# Side-chain substitutions in an antibody Fv against a Bacteroidota monooxygenase

A helical surface that mixes charged and nonpolar side chains poses a chemical problem: a binder must cover the nonpolar parts while compensating the polar groups it removes from water. The site considered here, on an antibiotic biosynthesis monooxygenase from Bacteroidota, was of this kind. All structures and binding outcomes below were computed, and none was measured experimentally.

Target sequence: MIVRLVKLRFRESEIPSFLNNFEKVKSDIRAFKGCLYLELLKDAEDPSIFFTHSHWESDEALQGYRNSDLFKGIWANTKPKFSGKPEAWSTNSLDKQV

Starting Fv: VH: QVQLQESGPGLVKPSETLSLTCTVSGFSVTSHDSHWVRQAPGKGLEWLGVIDKDGKTEYNTPFTSRLTISVDTSKNQFSLKLSSVTAADTAVYYCARQFDLAFDHWGQGTLVTVSS VL: EIVLTQSPDFQSVTPKEKVTITCRASQSVYFFLHWYQQKPDQSPKLLIKHADDLESGIPSRFSGSGSGTDFTLTINSLEAEDAATYYCQQAMKLPATFGQGTKLEIK

Predicted structure:
Amino acid sequence: MIVRLVKLRFRESEIPSFLNNFEKVKSDIRAFKGCLYLELLKDAEDPSIFFTHSHWESDEALQGYRNSDLFKGIWANTKPKFSGKPEAWSTNSLDKQV
Amino acid sequence: QVQLQESGPGLVKPSETLSLTCTVSGFSVTSHDSHWVRQAPGKGLEWLGVIDKDGKTEYNTPFTSRLTISVDTSKNQFSLKLSSVTAADTAVYYCARQFDLAFDHWGQGTLVTVSS
Amino acid sequence: EIVLTQSPDFQSVTPKEKVTITCRASQSVYFFLHWYQQKPDQSPKLLIKHADDLESGIPSRFSGSGSGTDFTLTINSLEAEDAATYYCQQAMKLPATFGQGTKLEIK
């Protein structure tokens, strides 16, 4: 299982548009083959910073999504709204307390 | 206010090169992707190509050998050259800005006639 | 290339009627579909983006719906000024493609 974190920084004027578009696509992402979890996070301090937090069955599943037309369309729509370079981490859950 | 304006010759001879310029104001060619779309008389809209805000181009398949899109950032302009034209290239040519993946602003269009 | 097929090609309509125009994509475009209005001798004008987002300044009688492969543009109470050709356009994948257009005329 891959835990994927993507940090996004937006120009303030673009945030409402980003949130609206996420509402339209989130079900398609969550239903994508191998997606186990999807969450949009907002930084508690900086209103321009957001994270997508997702879980994938494997790296192959994650790469399948990232190479899909769905992802390419989402990224093409979202990328022009950034005010800073996006960052991403693919991690393995090492220790989880519930 | 965002504006786009096409300019160039309205008449081009067969086998020559069609050359158009789009002058933009109210935004920078480096902040949005810039597109060319054409419409033959009485016909629908046909996408020709794009130059993105980083200067990379992509062209519609039928035009890959004949089409060049370029940008002049100092003049806030982007341009289209279509080589080896025929009567089939007679159309109204539009430049358009992309925002949120949509063409939210269009130039008024310029008719280019290909005729001997 | 993604083919968009509009229906009908032409419709003669009476003012105040509800008008429905459809757009069918040859493969899923998710919500990445836009609608344009083009009046005679004018540039296309963006009406609706992303299937159902009404563009600023467009009258509320216009609405859009659908996702995936089947999309609809609705004019809830047609006005004379709505006589135009309407185009759908997909933005999921390059090359950008348009439907063949739907011409609305006033009876």

Residues were numbered sequentially along each chain, not by an antibody scheme, and binder residues are marked VH or VL. Each trial was made on the best design so far and compared with it.

## CDR-L2 and CDR-H3

In trial 1, VL H50Y gave an Fv that was predicted to bind the target worse. The histidine, in CDR-L2, had made a backbone hydrogen bond with target K24, whereas the variant could not be placed reliably on the target. The larger tyrosine may have crowded this spot.

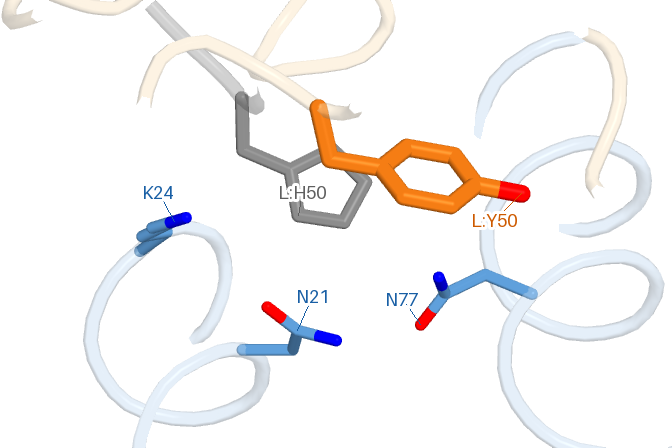
VL H50Y is shown with the old side chain in gray, the new one in orange, and target N21, K24 and N77 in blue. Only one of the repeated predictions is pictured each time, with dashes for its possible hydrogen bonds; only those that persist from model to model count as bonds in the text.

In trial 2, VH D100A + L101G probably left the Fv binding just as tightly, according to the prediction. In CDR-H3, alanine kept contact with target N77 but gave up the hydrogen bond to it and the salt bridge with target K81, while glycine lost the leucine's packing against target A76 and N77. New contacts, of VH F99 with target P80 and VL F32 with target N77, may have compensated. The pair was not kept.

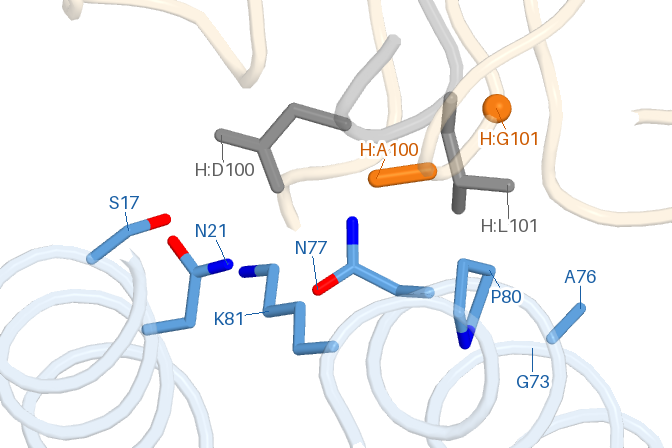
VH D100A + L101G is shown with target A76, N77, P80 and K81.

With VL D52L, in trial 3, the complex was expected to form less readily. The CDR-L2 aspartate had formed a salt bridge with target K24, and no dependable pose emerged with leucine. A hydrocarbon cannot balance the lysine's charge, which plausibly explained the loss.

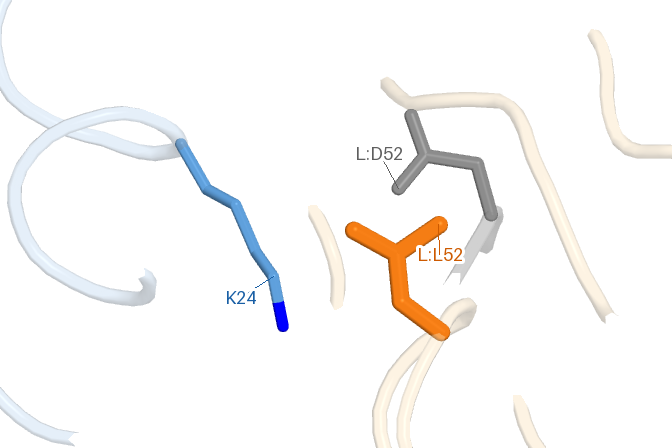
VL D52L is shown with target K24.

## CDR-L1 and the CDR3 loops

For VL F31V + F32N, in trial 4, predicted binding deteriorated. In CDR-L1, VL F31 had rested on target N21, K24 and V25, and VL F32 on target G73 and I74. The variant's position was uncertain. Smaller side chains may have left these helices poorly covered, though neither substitution could be blamed alone.

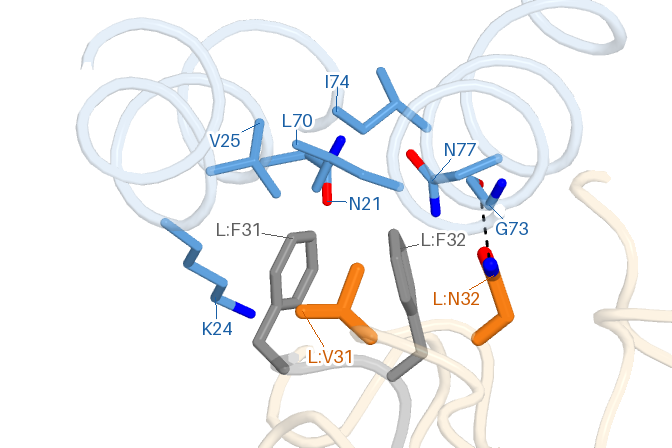
VL F31V + F32N is shown with target N21, K24, V25, G73 and I74.

Trial 5, VL Y30R, underperformed the best design so far in modelled binding. The tyrosine had lain against target D28 and L70, and the variant had no trustworthy placement. Although arginine could in principle pair with the aspartate, the ring's broad packing surface seemed to matter more.

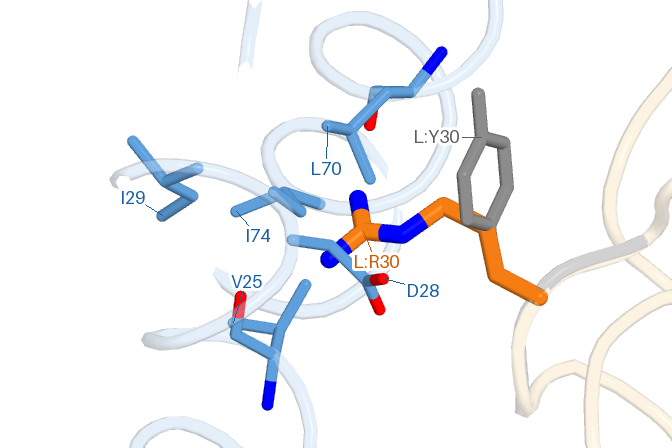
VL Y30R is laid onto the earlier design's pose, beside target V25, D28, I29, L70 and I74.

In trial 6, VH A102L + VL Y30R made predicted binding weaker. The CDR-H3 alanine had made no lasting contact with the target, and the tyrosine covering target D28 and L70 was again removed. The pose remained unresolved, so leucine offered no evident rescue.

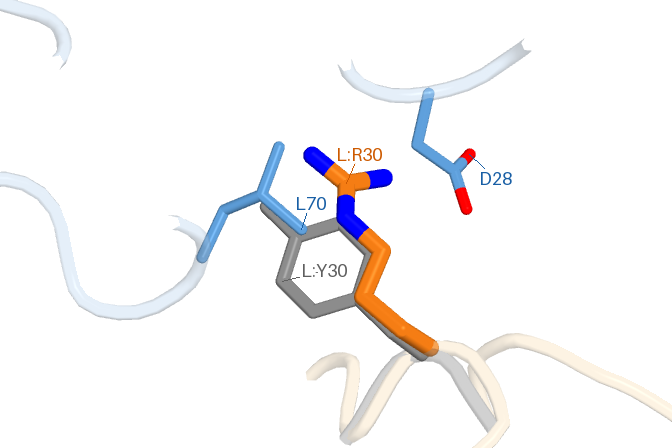
VL Y30R is superposed on the earlier design's pose, beside target D28 and L70.

Given VL F31N + F32Y in trial 7, the Fv was expected to bind worse. Both phenylalanines had packed on the target's helices, and their more polar replacements could not be located with confidence. Position 32 stayed aromatic, so the cost may have come from its added hydroxyl near target G73 and I74, from asparagine at position 31, or from both.

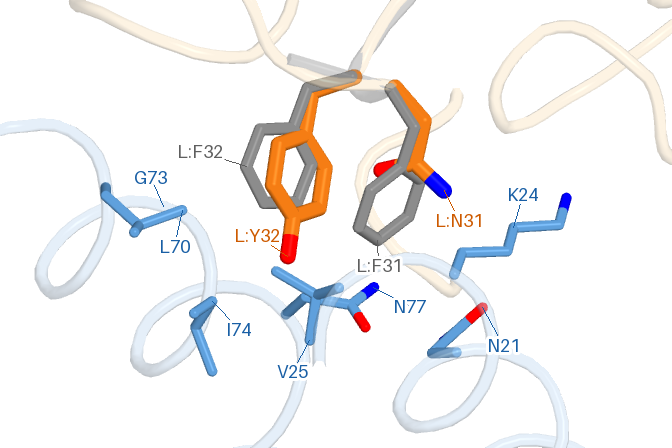
VL F31N + F32Y is laid onto the earlier design's pose, with target N21, K24, V25, G73 and I74.

In trial 8, VL M92S + P95L probably left the modelled Fv binding less tightly. In CDR-L3, the methionine had touched target D69, while the proline had no steady partner. No reliable complex was obtained. Serine offers less packing surface, and removing proline may have reshaped the loop, but the effects were not separated.

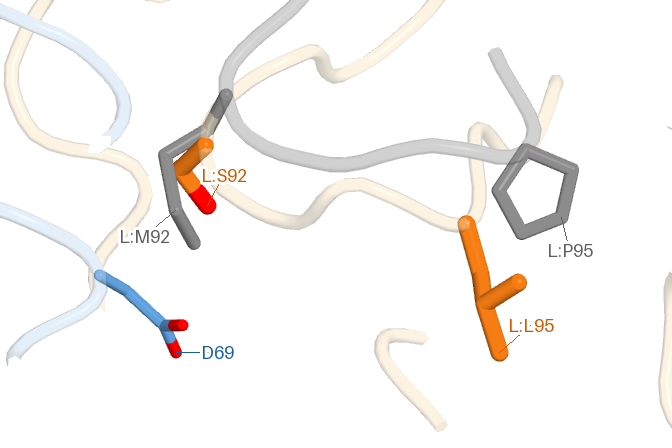
VL M92S + P95L is shown with target D69.

With VH D100A alone, in trial 9, the complex was predicted to form as readily as before. Simple packing on target N77 replaced the polar bonds to target N77 and K81, and VH L101 gained contact with target G73. In this background, those bonds may have only just repaid the cost of desolvating aspartate. The starting Fv remained the best design so far.

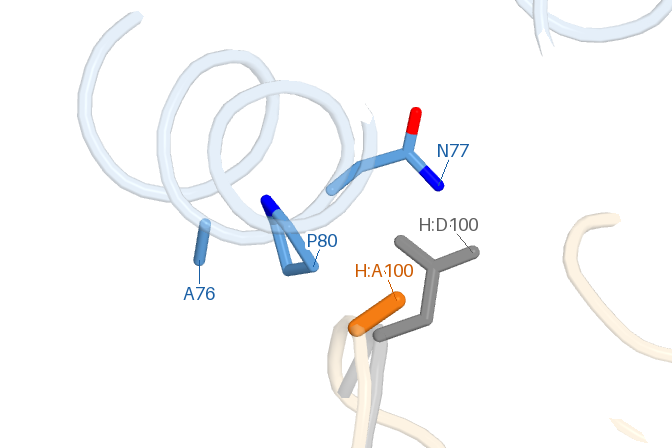
VH D100A is shown near target A76, N77 and P80, with the old binder laid onto the new pose.

## The VL contacts around target K24 and D69

For VL F31K + H50S, in trial 10, computed binding improved. Lysine touched only target K24, where phenylalanine had also reached target N21 and V25. Serine kept the backbone hydrogen bond with target K24 and additionally packed against it. The small serine may have allowed a closer fit, although its contribution was not isolated. Both substitutions were carried forward.

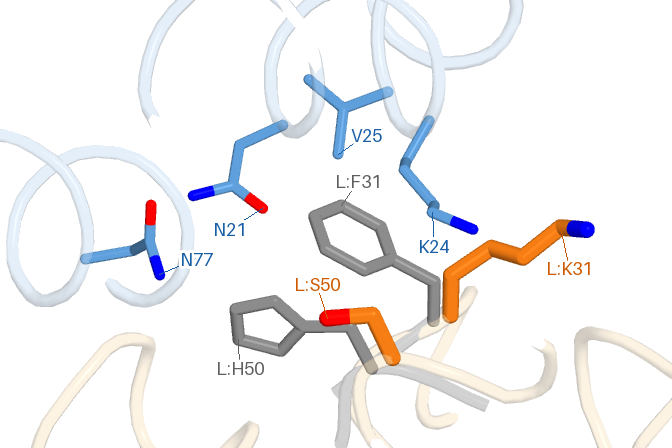
VL F31K + H50S is shown with target N21, K24, V25 and N77.

Trial 11, VH K56E + VL K31H, outperformed the best design so far in predicted binding. VH position 56, in CDR-H2, had no persistent target contact before or after, and histidine packed on target K24 as lysine had. The contacts therefore did not explain the gain, though a mostly neutral histidine may have eased repulsion between the lysines. Both substitutions were retained.

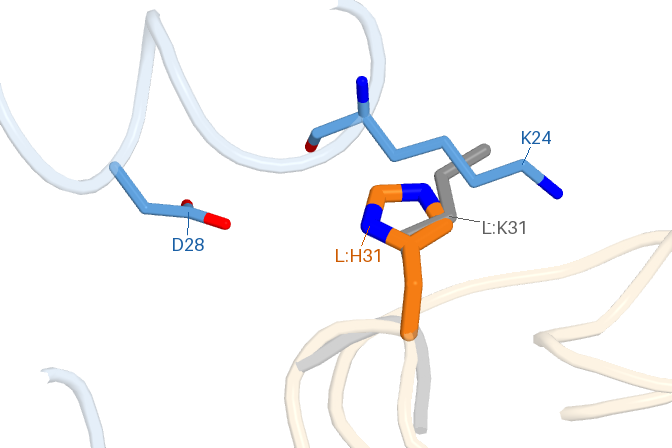
VL K31H is shown with target K24 and D28.

In trial 12, VL M92L made predicted binding much stronger. Leucine lay against target D69 just as methionine had, so no new partner at this position accounted for the large gain. Its branched, less flexible side chain may have fitted better or lost less freedom on binding. This variant became the best design so far.

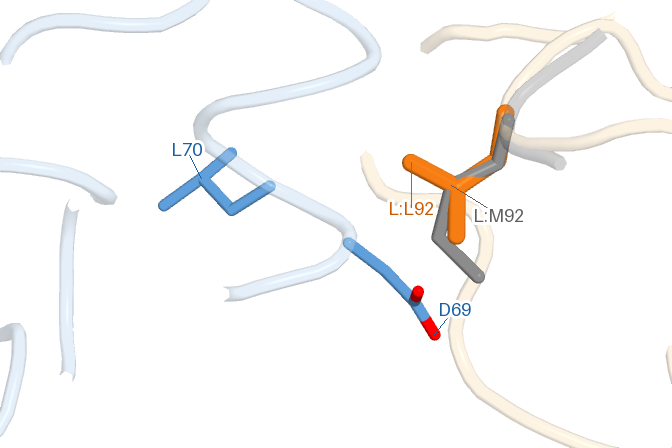
VL M92L is shown with target D69 and L70.

Given VL Y30A + H31F in trial 13, the Fv was predicted to bind far worse. The tyrosine had covered target D28 and L70, and the histidine by now both packed on target K24 and hydrogen-bonded to its backbone. The variant had no credible pose. Alanine lacks the tyrosine's reach and a phenyl ring cannot make that bond, so both may have contributed.

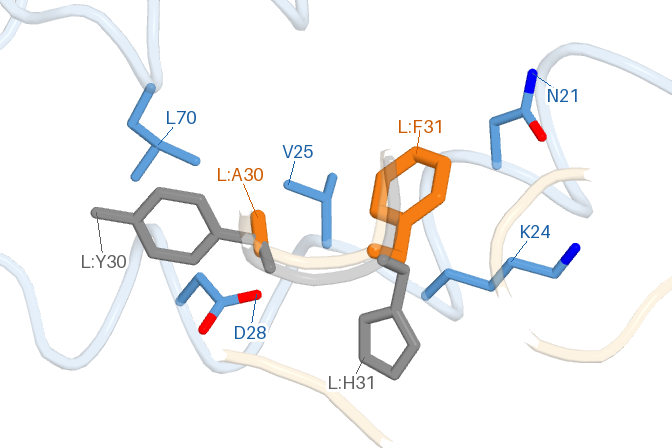
VL Y30A + H31F is shown with target K24, D28 and L70.

## CDR-H3 and the VL loops

In trial 14, VH Q98V probably left the modelled Fv binding just as tightly. Neither residue engaged the target consistently from this CDR-H3 position, which may explain the tolerance. Glutamine was kept.

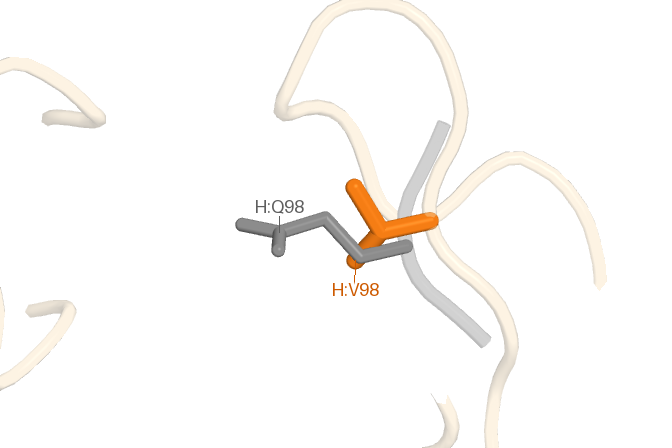
VH Q98V is shown with no target residue close enough to be drawn.

With VH D100E + VL Y30I, in trial 15, the complex was expected to form far less readily. By this stage, the aspartate hydrogen-bonded to target N21 and paired with target K81. The longer glutamate kept the salt bridge, but hydrogen-bonded to target S17 instead and approached the like charge of target E14. Isoleucine retained contact with target L70 but not D28, and VL H31 lost its bond to the backbone of target K24. Either substitution could have caused the decline.

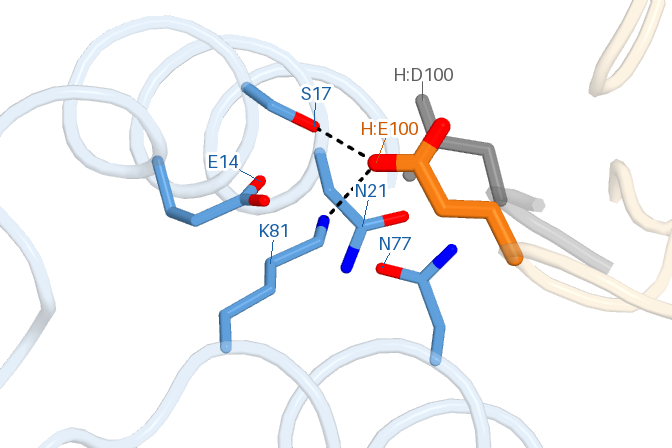
VH D100E is shown with target E14, S17, N21 and K81.

For VH D100F, in trial 16, predicted binding deteriorated sharply. The ring packed on target N77, P80 and K81, but could not replace the polar bonds to target N21 and K81. VH K53 lost contact with target P80, and VH L101 exchanged target N77 for G73. Since alanine had been tolerated earlier, bulk may have mattered alongside charge, or the aspartate may have become more important in this background.

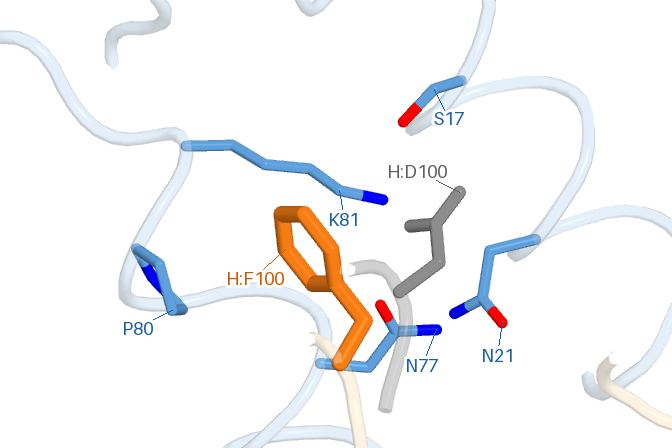
VH D100F is shown with target N21, N77, P80 and K81.

Trial 17, VH D100A + VL K93N, fell far short of the best design so far in computed binding. Alanine made packing contact and a backbone hydrogen bond with target N77 in place of the bonds to target N21 and K81. In CDR-L3, asparagine reduced the lysine's packing and salt bridge with target D69 to a hydrogen bond. VH K53 left target P80 and lay near the like charge of target K79, and VL H31 lost its hydrogen bond. New contacts of VH F99 with target P80 and VH L101 with target G73 apparently did not compensate. Losing both salt bridges was a plausible cause, but their shares were unknown.

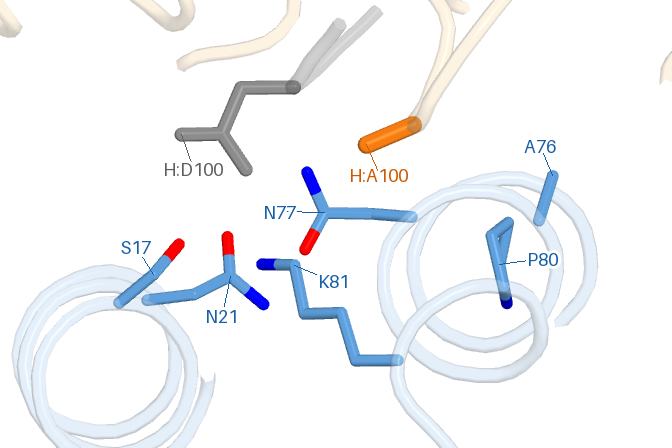
VH D100A is shown with target N21, N77, P80 and K81.

In trial 18, VL F32H + D52E made predicted binding much weaker. The phenylalanine had covered target G73 and I74, and the aspartate had paired with target K24. The variant could not be positioned reliably. A polar ring may have suited the nonpolar patch poorly, or the longer acid may have misplaced its charge.

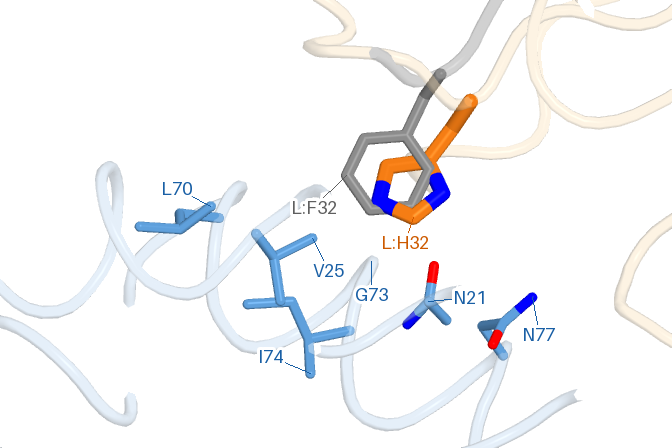
VL F32H is shown with target V25, L70, G73 and I74.

## The whole interface

The best design overall came from trial 12. It carried VH K56E and VL F31H + H50S + M92L, had a confidently modelled interface, and was predicted to bind far better than the starting Fv.

Final Fv: VH: QVQLQESGPGLVKPSETLSLTCTVSGFSVTSHDSHWVRQAPGKGLEWLGVIDKDGETEYNTPFTSRLTISVDTSKNQFSLKLSSVTAADTAVYYCARQFDLAFDHWGQGTLVTVSS VL: EIVLTQSPDFQSVTPKEKVTITCRASQSVYHFLHWYQQKPDQSPKLLIKSADDLESGIPSRFSGSGSGTDFTLTINSLEAEDAATYYCQQALKLPATFGQGTKLEIK

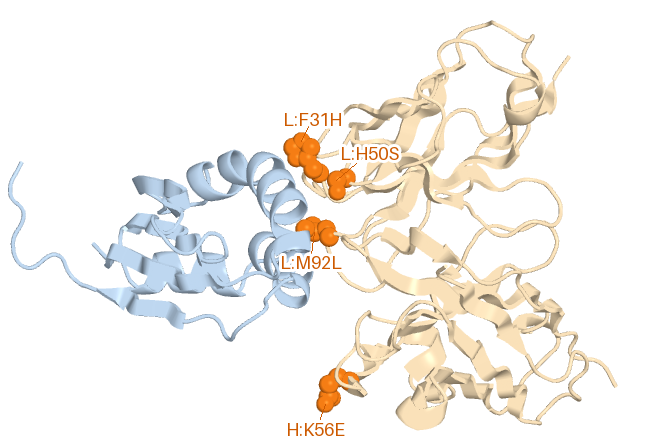
The final complex is shown with the target in pale blue, the binder in pale orange, and side chains that differ from the start as orange spheres.

The predictions favored a binder that surrounded target K24 with polar side chains: VL D52 and D53 for salt bridges, with a small VL S50 and a mostly neutral VL H31 for packing and hydrogen bonds. They also favored aromatic cover, from VL Y30 on target D28 and L70 and from VL F32 on target G73 and I74. At target D69, the preferred arrangement was a branched, nonpolar VL L92, the only gain traced to a single substitution, beside a positive VL K93. In CDR-H3, the short acid VH D100 suited target N21 and K81 while VH L101 lay on target A76 and N77, although both had been dispensable in the starting Fv.

The predictions argued against tyrosine at VL 50, leucine at VL 52, arginine at VL 30 and phenylalanine at VH 100. Paired substitutions suggested, less directly, also avoiding longer acids at VL 52 and VH 100, smaller residues at VL 30, polar residues at VL 32 and 92, and loss of the charge at VL 93.